User: The target is an ANTAR domain-containing protein from Chloroflexota.

Target sequence: MLGAHEQRSEVARLLSQISSEYEAAQRGLVGLSYGMSQHDFITARMENMGQLHTELQSIVGDVAIAMIADRLNTIHS

Starting antibody Fv: VH: QVQLQESGAELVRPGASVKLSCKASGYNSTSEKMNWVKQRPGQGLEWIGNINLNNGDTNYNQKFKDKATLTVDKSSNTAYIQLSSPTSEDSAVYYCTRLTSIFAYWGQGTTLTVSA VL: DIQLTQSPALMSASPGEKVTMTCSASSSRTLVYWYQQKPRSSPKPWIYLFRFLASGVPARFSGSGSGTSYSLTISSMEAEDAATYYCQQHYSSLSTFGGGTKLELK

In silico complex, binder last:
Amino acid sequence: MLGAHEQRSEVARLLSQISSEYEAAQRGLVGLSYGMSQHDFITARMENMGQLHTELQSIVGDVAIAMIADRLNTIHS
Amino acid sequence: QVQLQESGAELVRPGASVKLSCKASGYNSTSEKMNWVKQRPGQGLEWIGNINLNNGDTNYNQKFKDKATLTVDKSSNTAYIQLSSPTSEDSAVYYCTRLTSIFAYWGQGTTLTVSA
Amino acid sequence: DIQLTQSPALMSASPGEKVTMTCSASSSRTLVYWYQQKPRSSPKPWIYLFRFLASGVPARFSGSGSGTSYSLTISSMEAEDAATYYCQQHYSSLSTFGGGTKLELK
């Protein structure tokens, strides 16, 4: 089990990775992926986000959704 | 490819207990909860609740907590919904769905008819 | 405690018209999804995570919004787009659906 400081660091890392995948998926909407269909690229980003969400949920439980939503609301446009 | 196979249509009398099933097949490690959704003819979708397929933990919409009981058989990867004391208000299509944070997979729906 | 309000409940549009429908959540701490449903069919995933189209969804569809306000837009109405659209939110361990917007071809 992670200590309180280590959990806060791991939570911050996971949220940062989730927002990075979301931003990459957004960039895929403008067709910036090389050699891969737009849909396949975006789906892969979303699958990575799903794995990161599962890991976050194992640390913080069901509040993970609220944390992700808070983070993504700062980067929506 | 995840597939959800629901049990066949049911016709029951008021008060007779009924249990509907949803068997999950295919790869599904990204989703650990099975959700149930009710839709009456000509009406919208209502979320009933969900169940964790691995440990059986449940969450219910408060509206349905005295009507529906969700269970799981982990060895067969099958989720169940049992409706207590059915009335005509319970006549609906019941969907099972696996909702991840990212994707949704839906069964074909089971029509339940409760008639006198 | 969590509500998801869709509007309008019913609308119509002619071919080629721009269509916009809205979904209002009671909390910004949710993830929002959209579904299309035609009569006697199960709902089909349509838009994931606010804005990403599901496989096979035409490019004329888009999702937008932030905070508590979200929209589904069809840039140019087609006859096949006549359907009922539902938004859904995930909040903590719970989920809810909006009441739906029925879109008819005028």

Reply: All structures and binding effects here are predictions from evaluating modelled interfaces, not measurements.

User: With each chain numbered sequentially, antibody residues prefixed H: (heavy) or L: (light) and target residues unprefixed, what does R to V at position L:29 do?

Reply: Predicted binding is far weaker. In the parent, the best design so far, this CDR-L1 arginine lies against A66 and D70 and forms a salt bridge with D70. The variant cannot be placed reliably, perhaps because short, branched valine cannot reach along that helix.

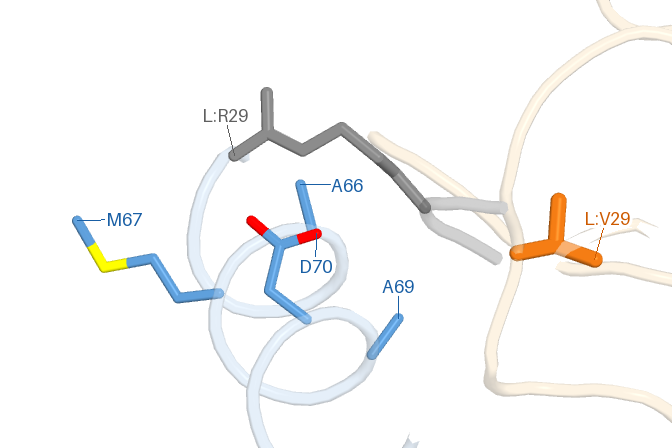
R to V at L:29, overlaid on the parent's pose near A66 and D70, with the old side chain gray, the new one orange and target residues blue. The close-ups each come from a single predicted structure, whose polar contacts are dashed; the text counts only contacts that most of the models share.

User: What about S to N at H:101 with I to F at H:102?

Reply: This variant ranks worse. In CDR-H3, H:101 gives up its hydrogen bond and packing with H53 and only grazes I65, while H:102 shifts from M46 and M49 to M49, G50 and H53. D62 also loses its salt bridge with H:K33 and its contact with L:S93. These losses may explain the drop, but neither substitution can be blamed separately.

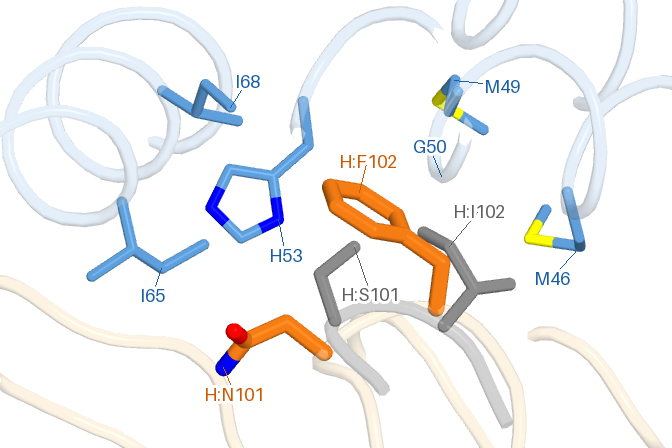
S to N at H:101 and I to F at H:102, with M46, M49, H53 and I65.

User: And F to L at L:50?

Reply: That is expected to hurt. The CDR-L2 phenylalanine rests against Y22, L72 and H76, whereas leucine finds no lasting contact. The backbone hydrogen bonds from L:G65 to H76 and L:G67 to N73 also disappear, suggesting that the ring helps hold this end of the target against the framework.

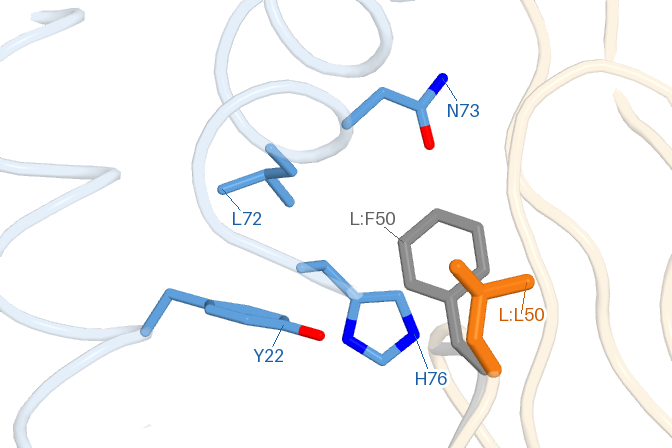
F to L at L:50, with Y22, L72, N73 and H76.

User: How does R to G at L:29 fare?

Reply: It ranks far worse. Glycine removes the side chain that meets A66 and D70, and no dependable binding arrangement emerges. As with valine, lost reach is a plausible cause, and glycine may also loosen the loop.

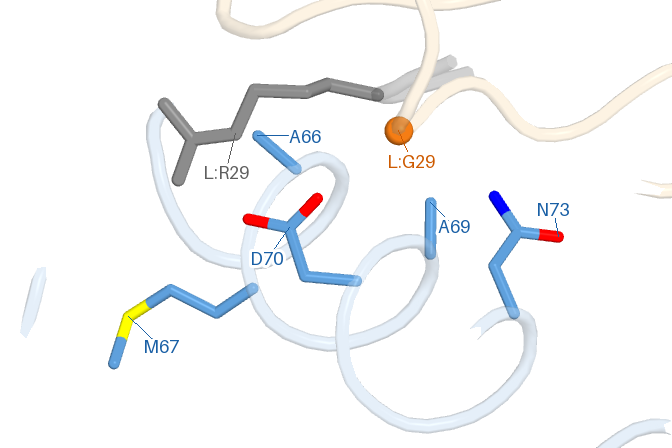
R to G at L:29, with A66, D70 and N73.

User: What happens with R to Y at L:29 and F to Y at L:52?

Reply: Predicted binding is greatly reduced. The parent's L:F52, in CDR-L2, occupies a largely nonpolar patch formed by the target's Y22, A25, Q26, L29, I42 and M46. Tyrosine adds a polar hydroxyl there, while at L:29 a rigid ring replaces a flexible chain. Either could interfere, and the modelled complex is too uncertain to say which.

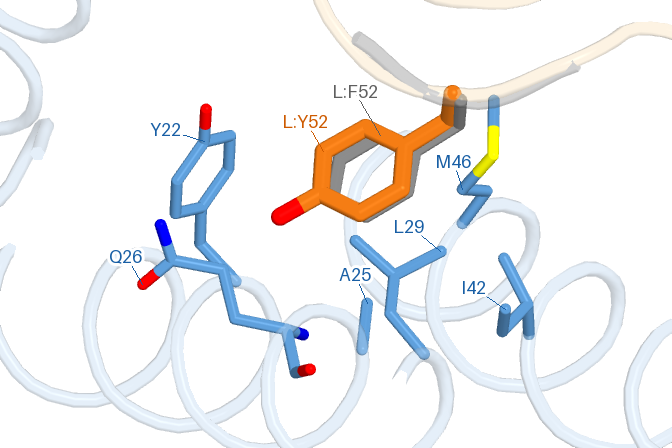
F to Y at L:52, overlaid on the parent's pose near Y22, Q26, I42 and M46.

User: What about F to A at L:50 with F to T at L:52?

Reply: This is expected to be a much weaker binder. Both rings are gone, and the variant has no reliable placement. Small side chains probably cannot cover the broad hydrophobic surface around Y22.

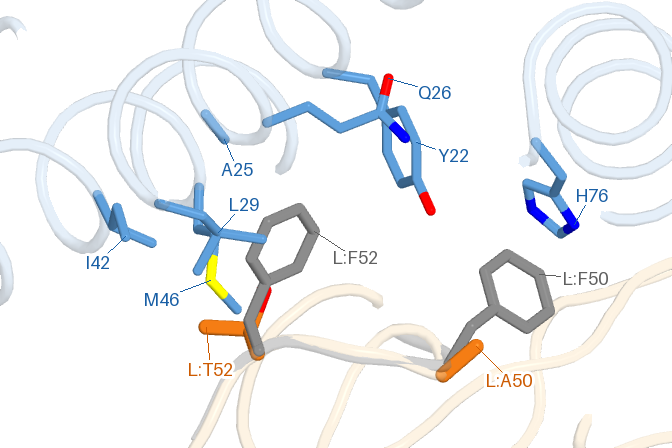
F to A at L:50 and F to T at L:52, overlaid on the parent's pose near Y22, M46 and H76.

User: And S to N at H:31 with S to M at L:92?

Reply: Predicted binding is improved, and this variant becomes the parent. In CDR-H1, H:N31 reaches Q57, where serine had no stable contact. In CDR-L3, L:M92 settles against V63, whereas serine only brushed D62 and I65. Elsewhere, L:L49 gains contact with Y22, and L:H90 with I65. The wider packing probably helps, though each substitution's share is unknown.

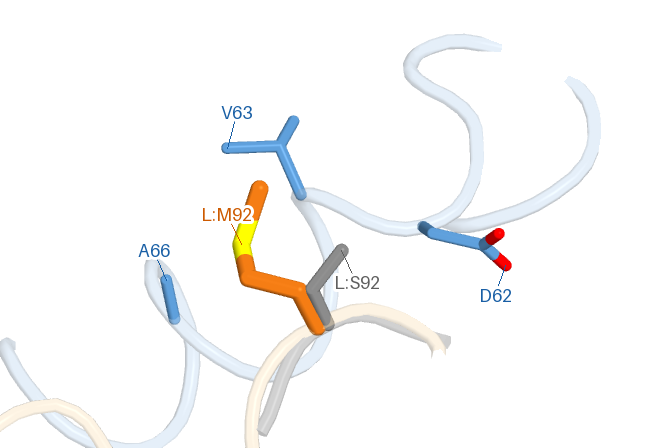
S to M at L:92, with D62, V63 and A66.

User: How about I to F at H:102 with F to R at H:103?

Reply: The pair ranks better, and both are carried forward. H:F102 keeps isoleucine's contacts with M49 and G50 and exchanges M46 for H53. H:103 trades packing against M46 and E47 for a salt bridge with E47, a natural partner for arginine. H:S101 moves from H53 to E47, losing its hydrogen bond, and L:H90 eases off I65. Since H:F102 also appears in an earlier variant that ranks worse, the accompanying changes seem to matter.

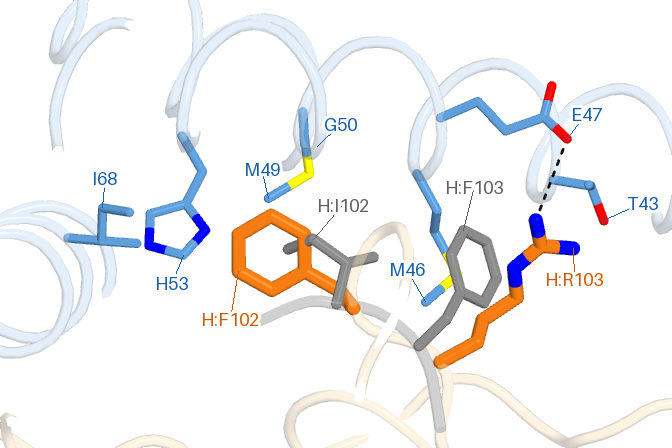
I to F at H:102 and F to R at H:103, with M46, E47, M49 and H53.

User: What do R to Y at L:29 and L to W at L:31 do?

Reply: They are expected to hurt badly. The parent's L:L31 fits against I65 and A69, beside the stretch that L:R29 covers. Two bulky rings may crowd this helix, although there is no trustworthy model of the complex to confirm it.

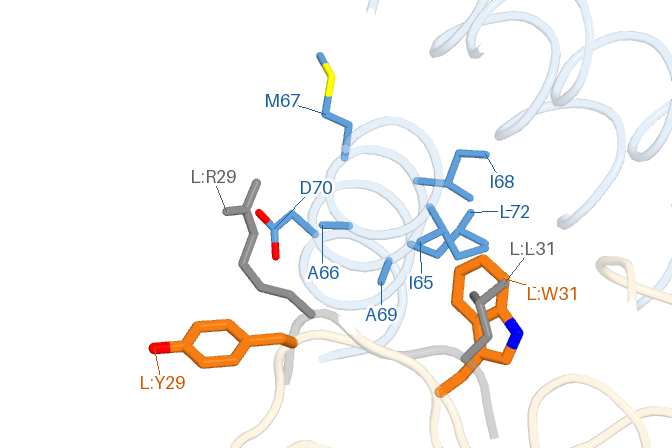
R to Y at L:29 and L to W at L:31, with I65, A66, A69 and D70.

User: And S to G at H:101?

Reply: Predicted binding is essentially unchanged, so the parent stays. Serine leans on E47, while glycine only skims M46, E47 and G50. The serine side chain apparently contributes little in this parent.

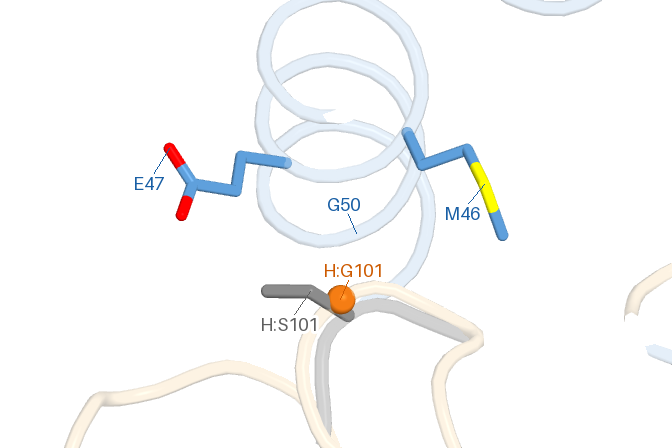
S to G at H:101, with M46, E47 and G50.

User: What about Y to D at L:48?

Reply: Predicted binding is stronger, making this the new parent. The framework tyrosine sits against M46, which aspartate hardly reaches, so the local contact does not explain the gain. Meanwhile, H:R103 leaves its E47 salt bridge and gains a hydrogen bond to T43. The smaller, negative side chain may act indirectly by repositioning that arginine.

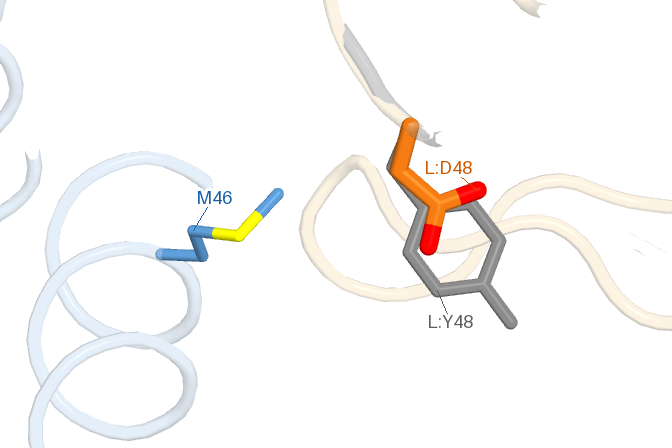
Y to D at L:48, with M46.

User: How does R to G at H:103 with F to G at L:50 fare?

Reply: It ranks far below the parent. There, H:R103 hydrogen bonds to H39 and T43 and lies along M46, while L:F50 meets Y22, L72 and H76. The variant has no credible docked arrangement, plausibly because glycines strip side chains from two parts of the interface at once.

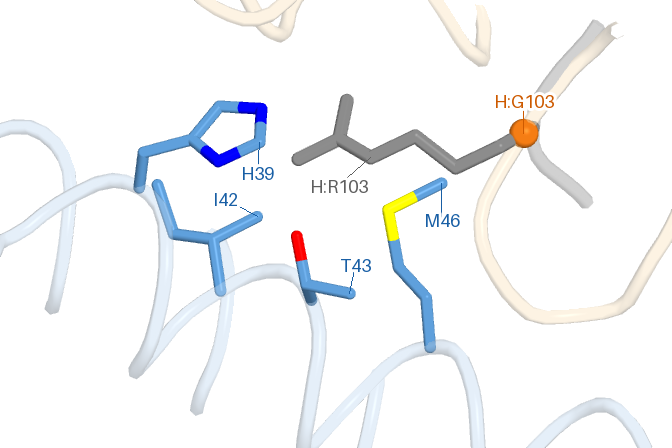
R to G at H:103, overlaid on the parent's pose near H39, T43 and M46.

User: What does M to N at L:92 do?

Reply: It ranks about the same, and methionine is retained. Packing against V63 gives way to glancing contacts with D62, V63, I65 and A66, so a hydrophobic side chain seems optional here.

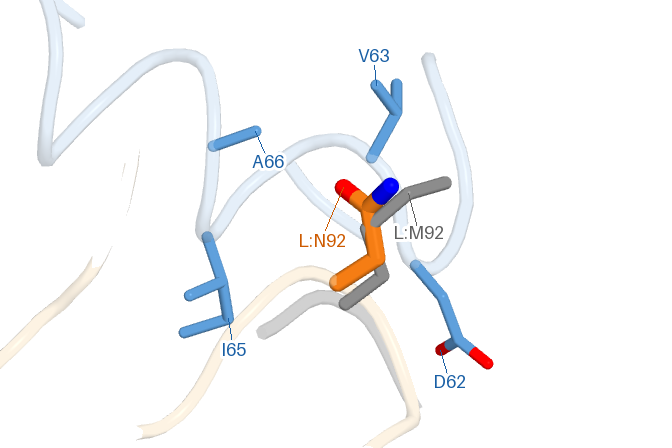
M to N at L:92, with D62, V63, I65 and A66.

User: And R to A at H:103 with H to Y at L:90?

Reply: Predicted binding is much weaker. Alanine loses the hydrogen bonds to H39 and T43 and scarcely reaches M46, and L:L49 comes away from M46 and M49. At L:90, either ring only grazes I65. The contacts point toward the loss of arginine, but that substitution is not isolated.

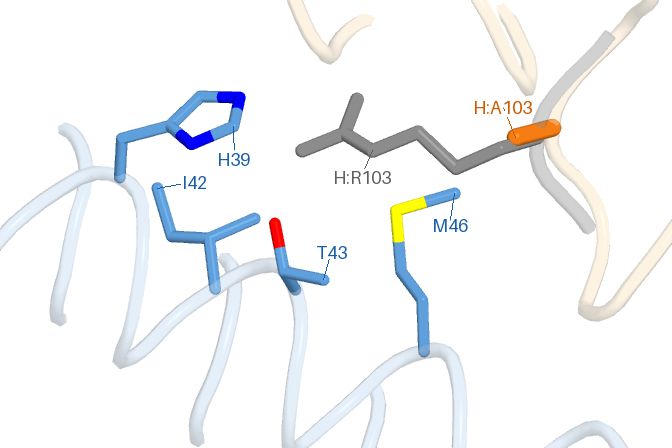
R to A at H:103, with H39, T43 and M46.

User: What about R to M at L:29 with R to N at L:51?

Reply: Predicted binding is about level, so the parent stands. Methionine keeps the packing against A66 and D70 without the salt bridge. In CDR-L2, L:R51 hydrogen bonds to Y22 and lies against the target's Q26 and L29, whereas asparagine just hydrogen bonds to Q26. L:Y70 gains a hydrogen bond to N73, and L:L49 loses M49. Set beside valine and glycine, methionine suggests that a long, flexible chain matters more than charge at L:29.

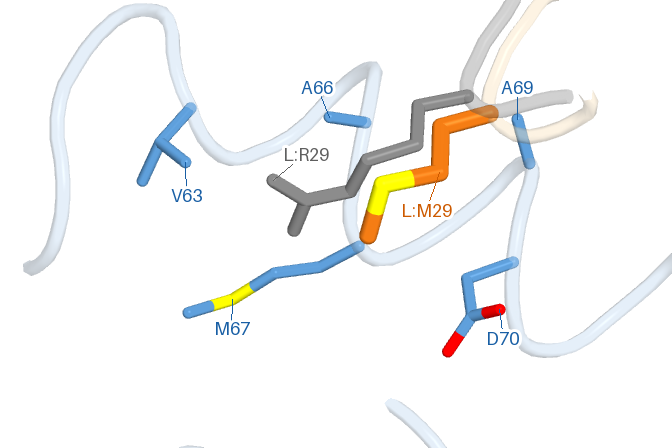
R to M at L:29, with A66 and D70.

User: And R to N at L:51 alone?

Reply: It ranks alongside the parent and is not kept. Asparagine again replaces arginine's contacts with a hydrogen bond to Q26, and L:L49 again loses M49. This makes it unlikely that L:N51 hides a large cost from methionine at L:29.

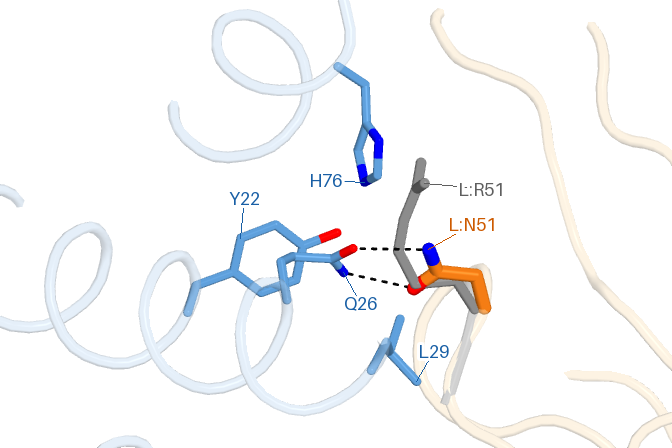
R to N at L:51, with the target's Y22, Q26 and L29.

User: How about R to P at L:51 with F to Y at L:52?

Reply: This variant is expected to be a weaker binder. Proline keeps only a faint touch on Y22. Tyrosine hydrogen bonds to the backbone of Y22 and Q26 but loses the target's L29 and I42. L:F50 gains a backbone hydrogen bond to Y22 yet stops packing against Y22 and L72; L:L49 loses M46, and H:R103 adds packing with T43. The new polar contacts apparently do not repay the lost hydrophobic fit, though either substitution could be responsible.

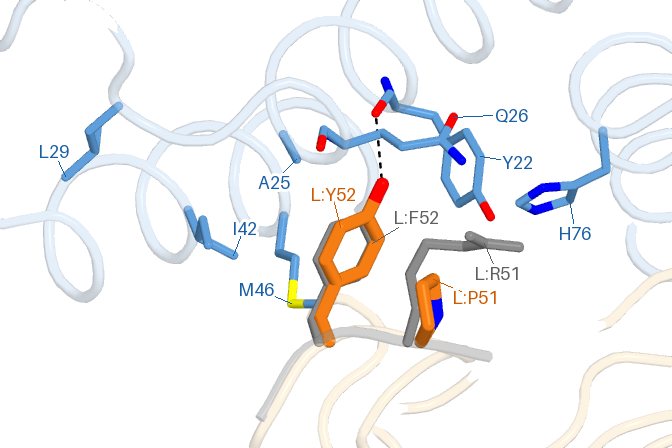
R to P at L:51 and F to Y at L:52, with the target's Y22, Q26, L29 and I42.

User: Which design ranks best overall?

Reply: The current parent, which ranks far better than the start. It carries S to N at H:31, I to F at H:102, F to R at H:103, Y to D at L:48 and S to M at L:92.

Its sequence: VH: QVQLQESGAELVRPGASVKLSCKASGYNSTNEKMNWVKQRPGQGLEWIGNINLNNGDTNYNQKFKDKATLTVDKSSNTAYIQLSSPTSEDSAVYYCTRLTSFRAYWGQGTTLTVSA VL: DIQLTQSPALMSASPGEKVTMTCSASSSRTLVYWYQQKPRSSPKPWIDLFRFLASGVPARFSGSGSGTSYSLTISSMEAEDAATYYCQQHYMSLSTFGGGTKLELK

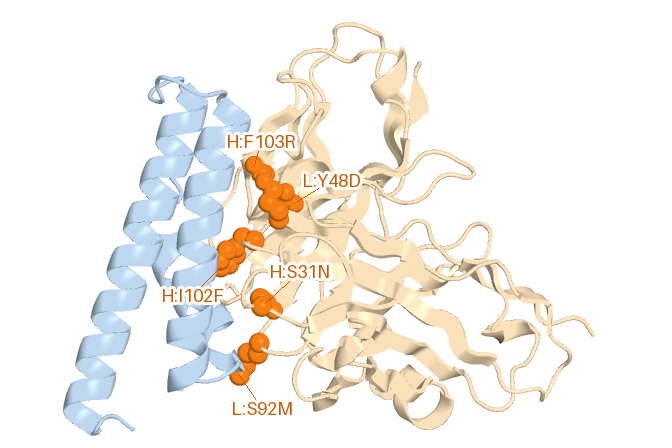
The whole final complex, with the target pale blue, the binder pale orange and side chains that differ from the start as orange spheres.

User: What does this target want from a binder?

Reply: The predictions favor phenylalanines at L:50 and L:52, covering the hydrophobic surface around Y22, I42, M46 and L72. They also favor a long, flexible residue at L:29, arginine or methionine, along A66 and D70, with leucine beside it at L:31. In CDR-H3, the preferred combination is H:F102 against M49 and H53, and H:R103 hydrogen bonding to H39 and T43, accompanied by aspartate at L:48. The best model also keeps the H:K33 salt bridge to D62 and light-chain backbone hydrogen bonds to N73 and H76.

There is some latitude for glycine at H:101 and asparagine at L:51 or L:92. The predictions disfavor short residues at L:29 and leucine at L:50. On the less direct evidence of paired substitutions, they also disfavor bulky rings at L:29 and L:31, small residues at H:103, proline at L:51 and polar replacements at L:52.